Side-chain replacements in a minibinder against a class I methyltransferase

A tryptophan that directly follows a tyrosine in one helix is the landmark of this site on a class I SAM-dependent methyltransferase. The site also takes in histidines, an aliphatic ridge and a separate stretch rich in alanine and glutamate. All structures here, and all judgments of whether binding rises, falls or holds, are computed rather than measured.

Target sequence: MLTVDFSRFPLAPGDRVLDLGCGGGRHAFECYRRGAQVIALDRNAEEIAEVRKWFAAMEEAGEAPAGATATAMEGDALALPFEDETFDRVIISEVMEHIPDDIGVLAEMVRVLKPGGLIAVTVPRWLPEKICWALSDAYHEVEGGHIRIYRGDELLAKMRGAGLRPYGTHHAHGLHSPYWWLKCAFGVDNDGALPVKLYHKLLVWDIVKRPLATRLAESALDPLIGKSFVAYAAKPHRPAEPEHAAEPQQPAEPEQPAEPQQVAAESGA

Starting 83-residue minibinder: MDFKEIMERLEEAMIKLLNRAGGNPDKAKKVLKFFLRVYGYVRQYYRYFGDIDPEDVKLIIRKVYEDYGDDEDIFDEFLKVFR

Predicted starting complex, target first:
């Protein structure tokens, strides 16, 4: 079950991709199948051990094109062990709502992203998540739980403040919000509640079989009650060297020092 | 049947099929591929829902066979674990 829409977040074979806070690795595995050079990073050593085993099994089974690579590593999103401008793509899915210094995380993501590179950010959507919080304290009052609920405009503003340029948003998992509302209403530990069990069966059927009826229903529900908010943004290209552009004017002599342009290797997107 | 027992029964089916393969590397690779895909879906669904039952696992086994089915004997052995 993917949250990132790869038709809106294009990924080519050979792209270097960071799945930041990869958890169980669902996005990292899909990037690997698509032929990317994938690094899956999480602070949870047990999750990374499992992701590494899963990557090894995928390689043995031949699940990815030749040239695809996969690495799982333990790391801190606030101090990424990578050089500047390393990645073509960065994904952070359902992570920033757990981290107090989300601005610091965005800064690290932008640092390691190449100019012209793309970022996908997914978070719980404001209204469906707020309903869960209203229905159940046990849903969110756990160690390592959600410490914030993003408004869409808030997240986009933080991304712009980090120097990113958002180019698209959408919602996802519209069939999943009612399941979690039922769980919160009947008690998150009450798996025996009949409405929860019946809805669970519907969701498993949709995830596994992808029937046209549930796919159409989810597409219609996504704008209204989609469980996840997804934002895509680009890191601006480095400005071209001005050696080919005559300096037009001095606006004003009075106010500006020279603005040196840095010559650096640019990566293609 | 809980998640731990489900995983144990899937592992037992894999071991049974590997023994039946008798050292045939092509059959053993097919068994491993099938097991890992079923195992992966079951683990991911358990992480998401906090629960999974035998009917969910049967649906996953059928999906993996529809998407990757090379060997009906492998499919039947995994499926009958949950009958």
């Amino acid at each position: 079950m993917l949250t990132v829409d790869f038709s809106r977040f294009p990924l080519a074979p050979g792209d270097r991709v960071l799945d930041l806070g990869c958890g169980g690795g669902r996005h990292a595995f899909e990037c690997y199948r698509r032929g990317a050079q994938v690094i899956a990073l999480d602070r949870n050593a047990e999750e990374i051990a499992e992701v590494r085993k899963w990557f090894a099994a995928m390689e043995e089974a031949g699940e990815a094109p030749a040239g695809a690579t996969a690495t799982a590593m333990e790391g801190d999103a606030l101090a990424l062990p990578f050089e500047d401008e390393t990645f073509d793509r960065v994904i952070i899915s359902e992570v920033m709502e757990h981290i107090p210094d989300d601005i610091g995380v965005l800064a690290e993501m932008v640092r390691v992203l190449k100019p012209g590179g793309l970022i996908a950010v997914t978070v719980p959507r404001w209204l469906p998540e707020k309903i869960c919080w209203a229905l159940s304290d046990a849903y969110h009052e756990v160690e390592g739980g959600h410490i914030r609920i993003y408004r869409g405009d808030e997240l986009l503003a933080k991304m712009r403040g980090a120097g990113l340029r958002p180019y698209g948003t959408h919602h996802a998992h519209g069939l999943h919000s009612p399941y979690w509302w039922l769980k919160c209403a009947f008690g998150v530990d009450n798996d025996g509640a009949l409405p929860v069990k019946l809805y669970h069966k519907l969701l498993v059927w949709d995830i596994v079989k992808r029937p046209l009826a549930t796919r159409l229903a989810e597409s219609a529900l996504d704008p209204l009650i989609g469980k996840s908010f997804v934002a895509y943004a680009a890191k601006p290209h480095r400005p071209a060297e001005p050696e080919h552009a005559a300096e037009p004017q001095q606006p004003a002599e009075p106010e500006q020092p020279a603005e040196p342009q840095q010559v650096a290797a640019e990566s293609g997107a | 049947m809980d998640f731990k027992e489900i995983m144990e029964r899937l592992e037992e089916a894999m071991i049974k099929l590997l023994n039946r393969a008798g050292g045939n590397p092509d059959k053993a690779k097919k068994v491993l591929k099938f097991f890992l895909r079923v195992y992966g879906y079951v683990r991911q669904y358990y992480r998401y829902f906090g629960d999974i039952d035998p009917e969910d696992v049967k649906l996953i086994i059928r999906k993996v066979y529809e998407d990757y089915g090379d060997d009906e004997d492998i499919f039947d052995e995994f499926l009958k674990v949950f009958r």

The binder meets the target mainly through helices 2 and 3. Each variant is made from the reference, meaning the best design so far, and its replacements carry forward only if it becomes the new reference.

The first variant combines Y48→F in helix 2 with L59→M in helix 3. Binder Y48 hydrogen bonds to target H176 and the landmark W180, while L59 touches target V208. Predicted binding is essentially unchanged. F48 loses those bonds but reaches target Y179 and L203, and M59 adds target V204, so nonpolar contact may offset the loss.

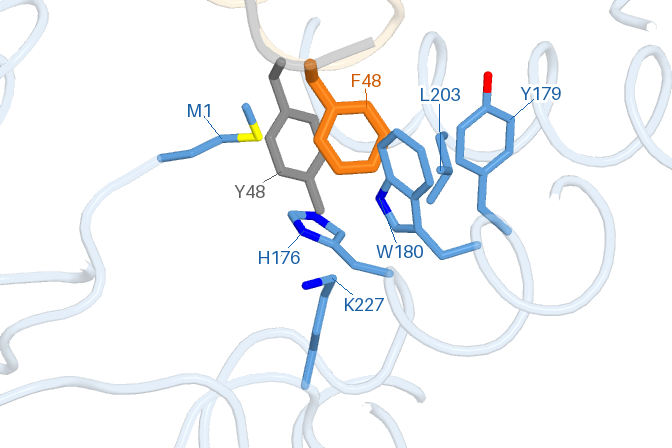
Y48→F near target H176, Y179 and W180, with the old side chain gray, the new one orange and target residues blue. Dashes in these pictures mark polar contacts in a single prediction; the text goes by what most predictions agree on, which may be fewer bonds.

Next come Y45→F and Y48→G in helix 2, with E55→I and D56→L in helix 3. Binder Y45 lies on the target ridge of V204, I207 and V208, Y48 meets target H176 and W180, E55 grazes target K201, and D56 bonds to target H200 and K201. Carrying these, the binder is predicted to attach far less firmly. No reliable pose emerges. Removing the ring at 48 or the polar bonds at 56 could each contribute.

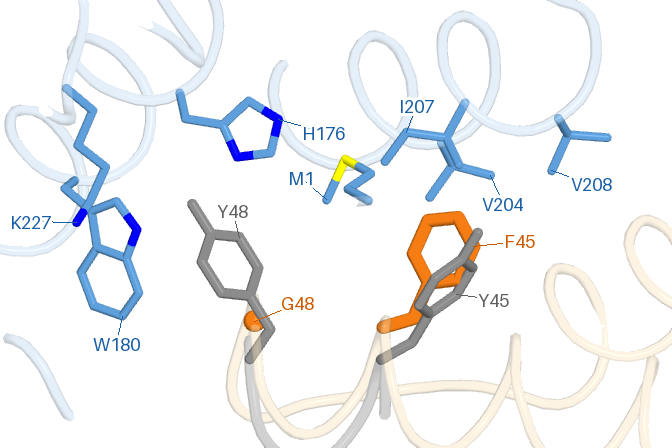
Y48→G and Y45→F with target H176, W180, V204 and I207.

R47→K alters a helix 2 residue salt-bridged to target E47, and I60→V trims a helix 3 residue that skims target V208. This binder is expected to bind about as avidly as the reference. Lysine keeps the charge and the bridge, and valine gives up only a marginal contact.

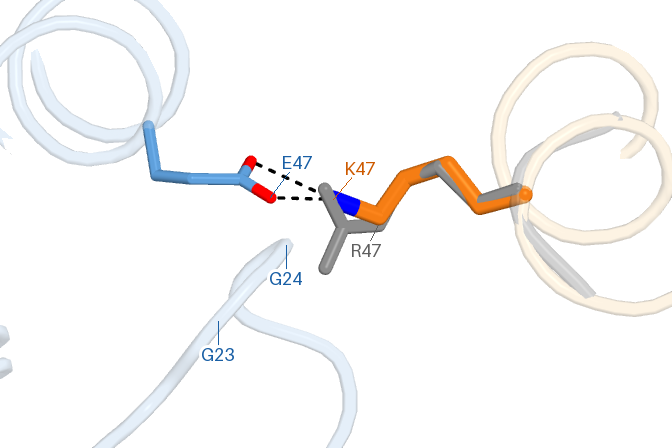
R47→K beside target G24 and E47.

R37→Q removes a helix 2 charge paired with target E63. Predicted binding improves, making this the reference. Q37 has no steady contact, but the pose shifts: binder L36 reaches target M58, and E11 in helix 1 pairs with target K53 while nearing target E50. The gain may come from this reseating, although some polar bonds at binder 47 and 48 are lost.

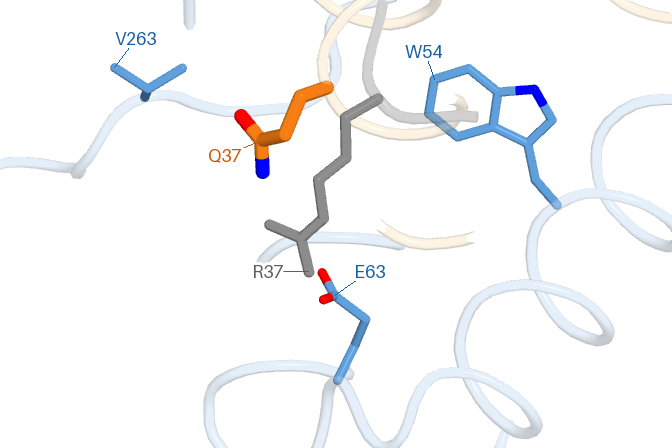
R37→Q with target W54 and E63.

In helix 2, L32→Y changes a contact with target E60, and F49→Q replaces a ring nestled among target Y179, H200, L203, V204 and I207. With both, the binder is predicted to hold far less firmly. The complex cannot be modelled with confidence. A polar amide probably suits that largely hydrophobic pocket poorly, though Y32 may share the blame.

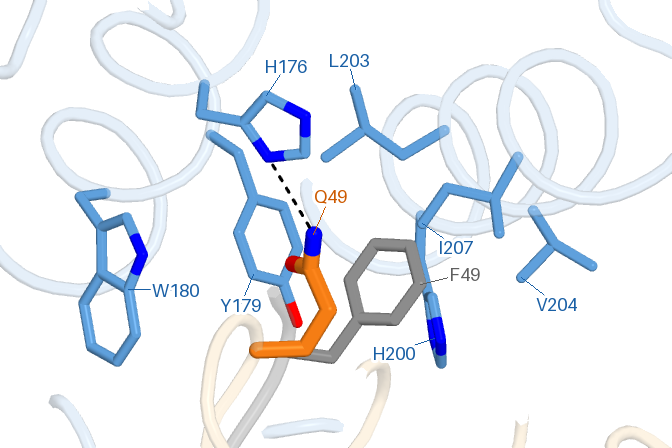
F49→Q among target Y179, H200, L203 and I207.

F49→L alone puts an aliphatic side chain in the same pocket. This variant is expected to bind less avidly than the reference. L49 keeps target Y179, H200 and L203 but misses V204 and I207, and binder E11 loses its salt bridge. In this background, leucine seems to fill the space less well.

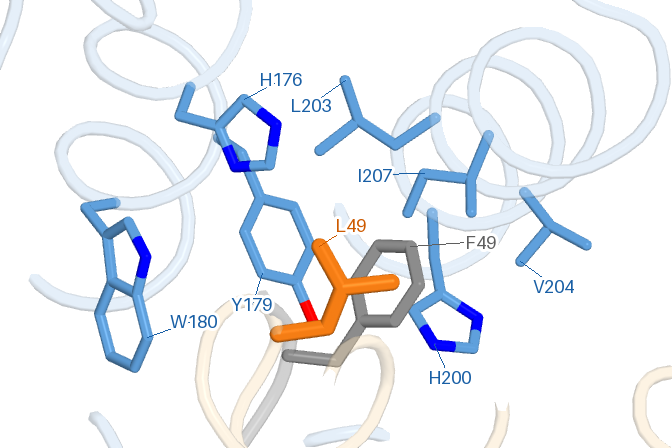
F49→L with target Y179, L203, V204 and I207.

Y41→F takes the hydroxyl off a helix 2 ring that only brushes target I207. Computed binding improves, and the variant becomes the reference. F41 settles against target I207 and V208, probably because it can approach the nonpolar ridge without burying a polar group.

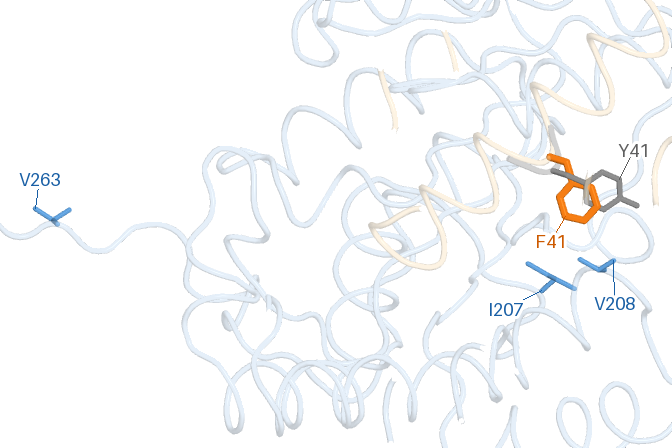
Y41→F beside target I207 and V208.

K33→R changes a helix 2 lysine resting on target A61, while F41→Y restores the hydroxyl at the ridge. The pair is predicted to make attachment less firm. R33 merely skims target A61 and E63, and Y41 retreats to a glancing contact with target I207. Given the previous variant, the hydroxyl alone could explain this.

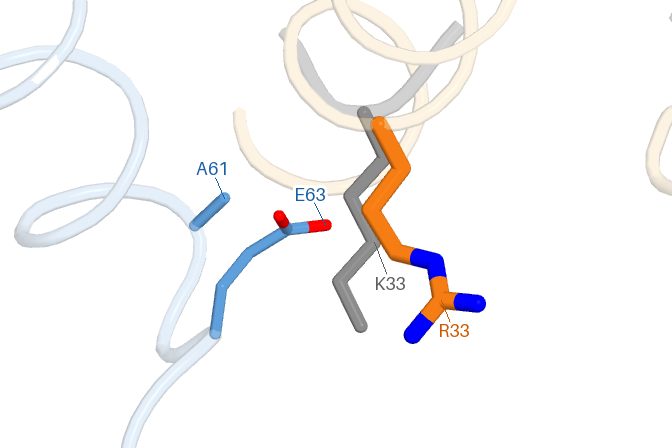
K33→R near target A61 and E63.

Another variant joins R47→Y, Y48→F, D51→H and L59→Y. Binder R47 and loop residue D51 sit near like charges, target R26 and D191 respectively. Y48 touches target M1, H176 and L203, and L59 hardly reaches the ridge. The binder is expected to bind more avidly and becomes the reference. Y47 hydrogen bonds to target R26, F48 reaches target H173, and Y59 covers target V204, V208 and K209. Less repulsion and fuller ridge coverage are plausible reasons, but no replacement can be credited alone.

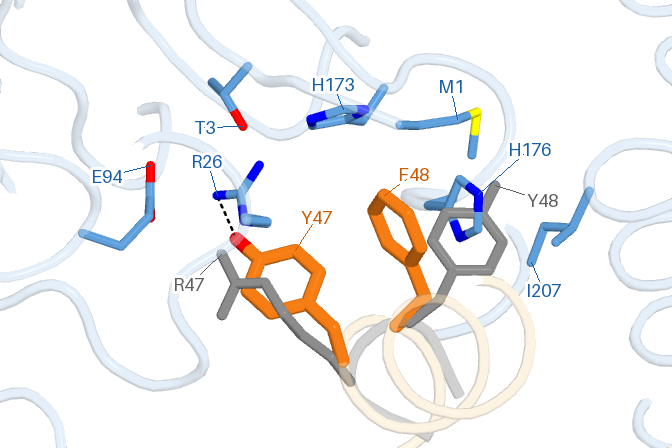
Y48→F and R47→Y with target M1, R26, H173 and H176.

L32→I and L36→A alter helix 2 leucines, the former against target E60 and A61, the latter against target W54, A57, M58 and E63. Predicted binding weakens relative to the reference. I32 retains only target E60, and A36 only target W54, suggesting that this patch needs more nonpolar reach.

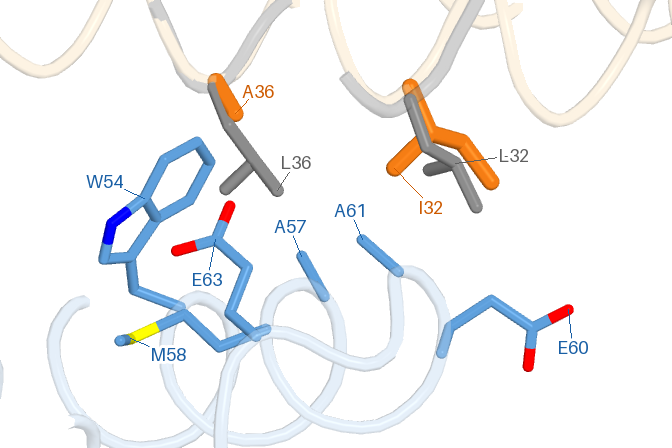
L36→A and L32→I facing target W54, M58, E60 and A61.

F41→Y and F49→Y add hydroxyls to the rings on the ridge and in the target's Y179 pocket. Carrying both, the binder is predicted to attach far less firmly. Y41 keeps its contacts this time, but Y49 leaves target H200, V204 and I207 for M1 and H176. The pocket may reject the hydroxyl, adding to any cost at 41.

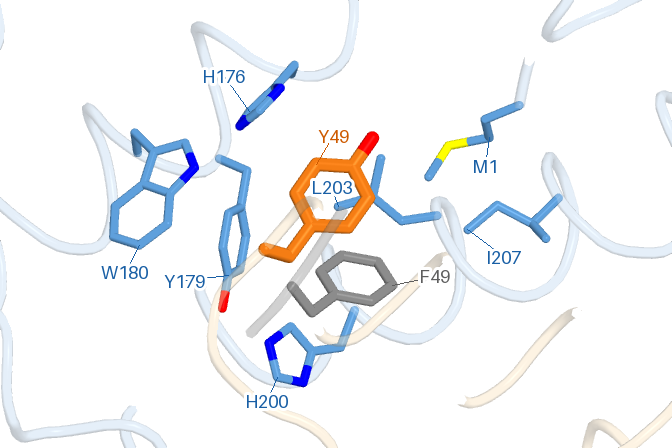
F49→Y among target M1, H176, Y179 and H200.

E11→D shortens the acid that pairs with target K53 but lies near target E50. It comes with Y45→I, replacing a ring that touches target V204 and hydrogen bonds to target H200. This variant is expected to bind far more avidly and becomes the reference. D11 keeps the bridge without the close like charge, and I45 sits against target V204 and I207. Eased repulsion, a better fit to the ridge, or both may be responsible.

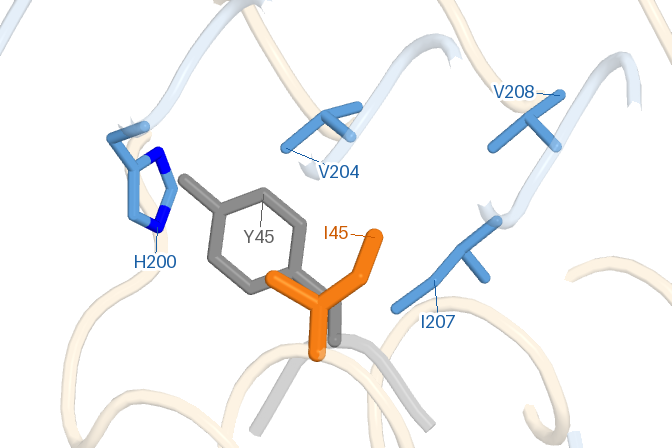
Y45→I with target H200, V204 and I207.

L32→F enlarges a side chain touching target E60. Computed binding stays about level with the reference. The ring adds target A57 and A61, so extra contact here brings no evident benefit.

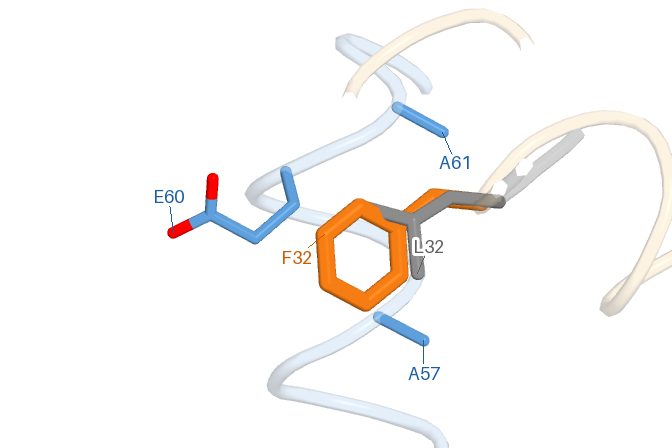
L32→F beside target A57, E60 and A61.

Y39→A removes a helix 2 ring that hydrogen bonds to target E50 and leans on W54, while F49→L revisits the pocket. Together they are predicted to make attachment firmer, giving a new reference. A39 still touches target W54, which binder R43 now reaches too. L49 keeps backbone bonds to target Y179 and K183 but loses target H176 and I207. Since leucine alone fared worse earlier, the gain may come from A39 making room, or from the changed background.

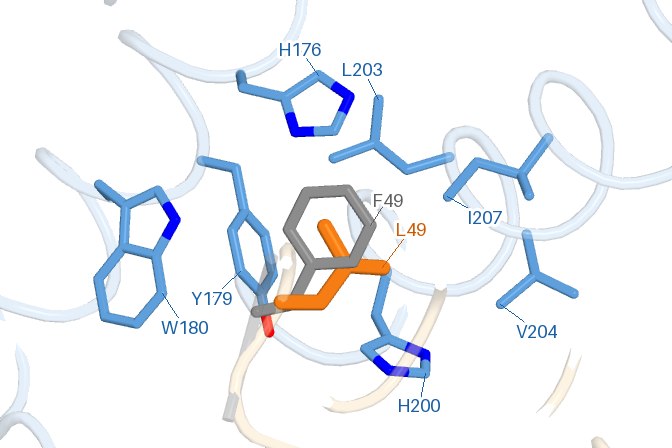
F49→L with target H176, Y179, H200 and L203.

K29→V, I45→Q, I52→Y and Y59→I come together. Binder K29 in helix 2 touches target A61, I45 and Y59 cover the ridge, and loop residue I52 grazes target H200. The binder is expected to bind less avidly than the reference. V29 makes only faint contact, Q45 loses target I207, and neither Y52 nor I59 engages steadily. Uncovering the ridge is a likely cost.

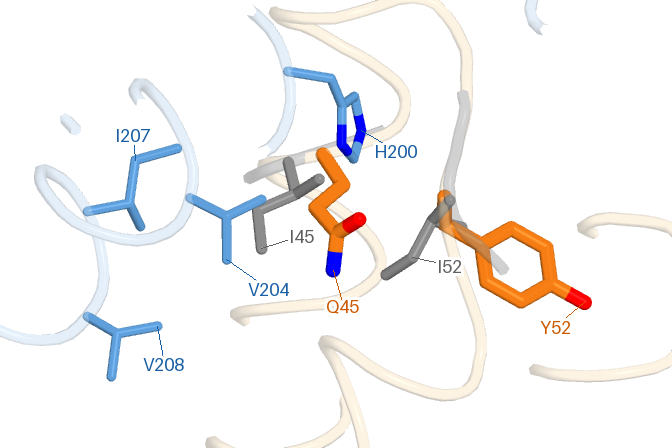
I45→Q and I52→Y near target H200, V204 and I207.

Q44→L replaces a helix 2 amide hydrogen bonded to the backbone of target M1. Predicted binding is about unchanged. Leucine lies against target M1 and R26, apparently an even trade of a polar bond for packing.

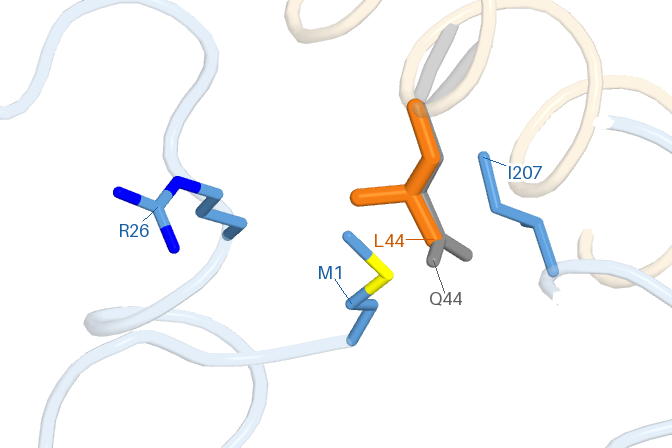
Q44→L with target M1 and R26.

R43→N shortens a helix 2 residue that bonds to the backbone of target G24 and rests on target W54. The binder is predicted to attach with roughly equal firmness. N43 scarcely reaches that tryptophan, but binder K33 gains bonds to target A61 and E63, which may compensate.

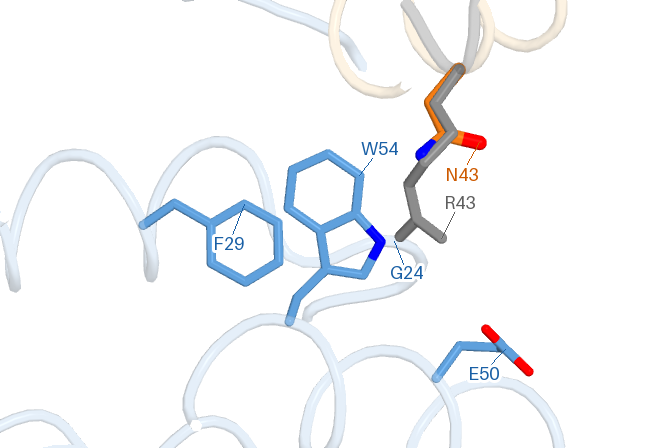
R43→N near target G24, E50 and W54.

The best design overall carries E11→D, R37→Q, Y39→A, Y41→F, Y45→I, R47→Y, Y48→F, F49→L, D51→H and L59→Y. Its interface is modelled with confidence, and its predicted binding is far better than that of the start.

Final sequence: MDFKEIMERLDEAMIKLLNRAGGNPDKAKKVLKFFLQVAGFVRQIYYFLGHIDPEDVKYIIRKVYEDYGDDEDIFDEFLKVFR

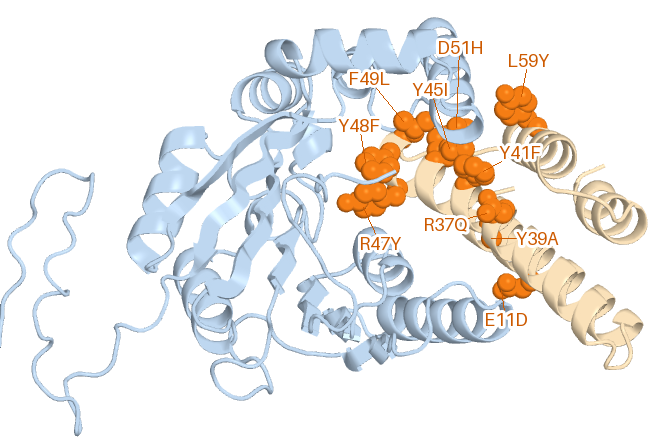
The final complex, with the target pale blue, the binder pale orange and side chains that differ from the start as orange spheres.

For this target, the predictions favor hydrophobic coverage of the V204, I207 and V208 ridge, supplied by binder F41, I45 and Y59, with the cleanest evidence for F41. They favor a ring at binder 48 beside target H176 and W180, and phenylalanine or leucine at 49, depending on background, in the target's Y179 pocket. Leucine at binder 36 spans the patch around target W54, where a small residue at 39 suffices.

Around that core, the favored designs have a short acid at binder 11 for target K53, glutamine at 37, and side chains at 47 and 51 that do not repel target R26 and D191. The predictions argue against tyrosine at binder 41 and, on the evidence of combined replacements only, against polar groups at 49, glutamine at 45, glycine at 48 and alanine at 36.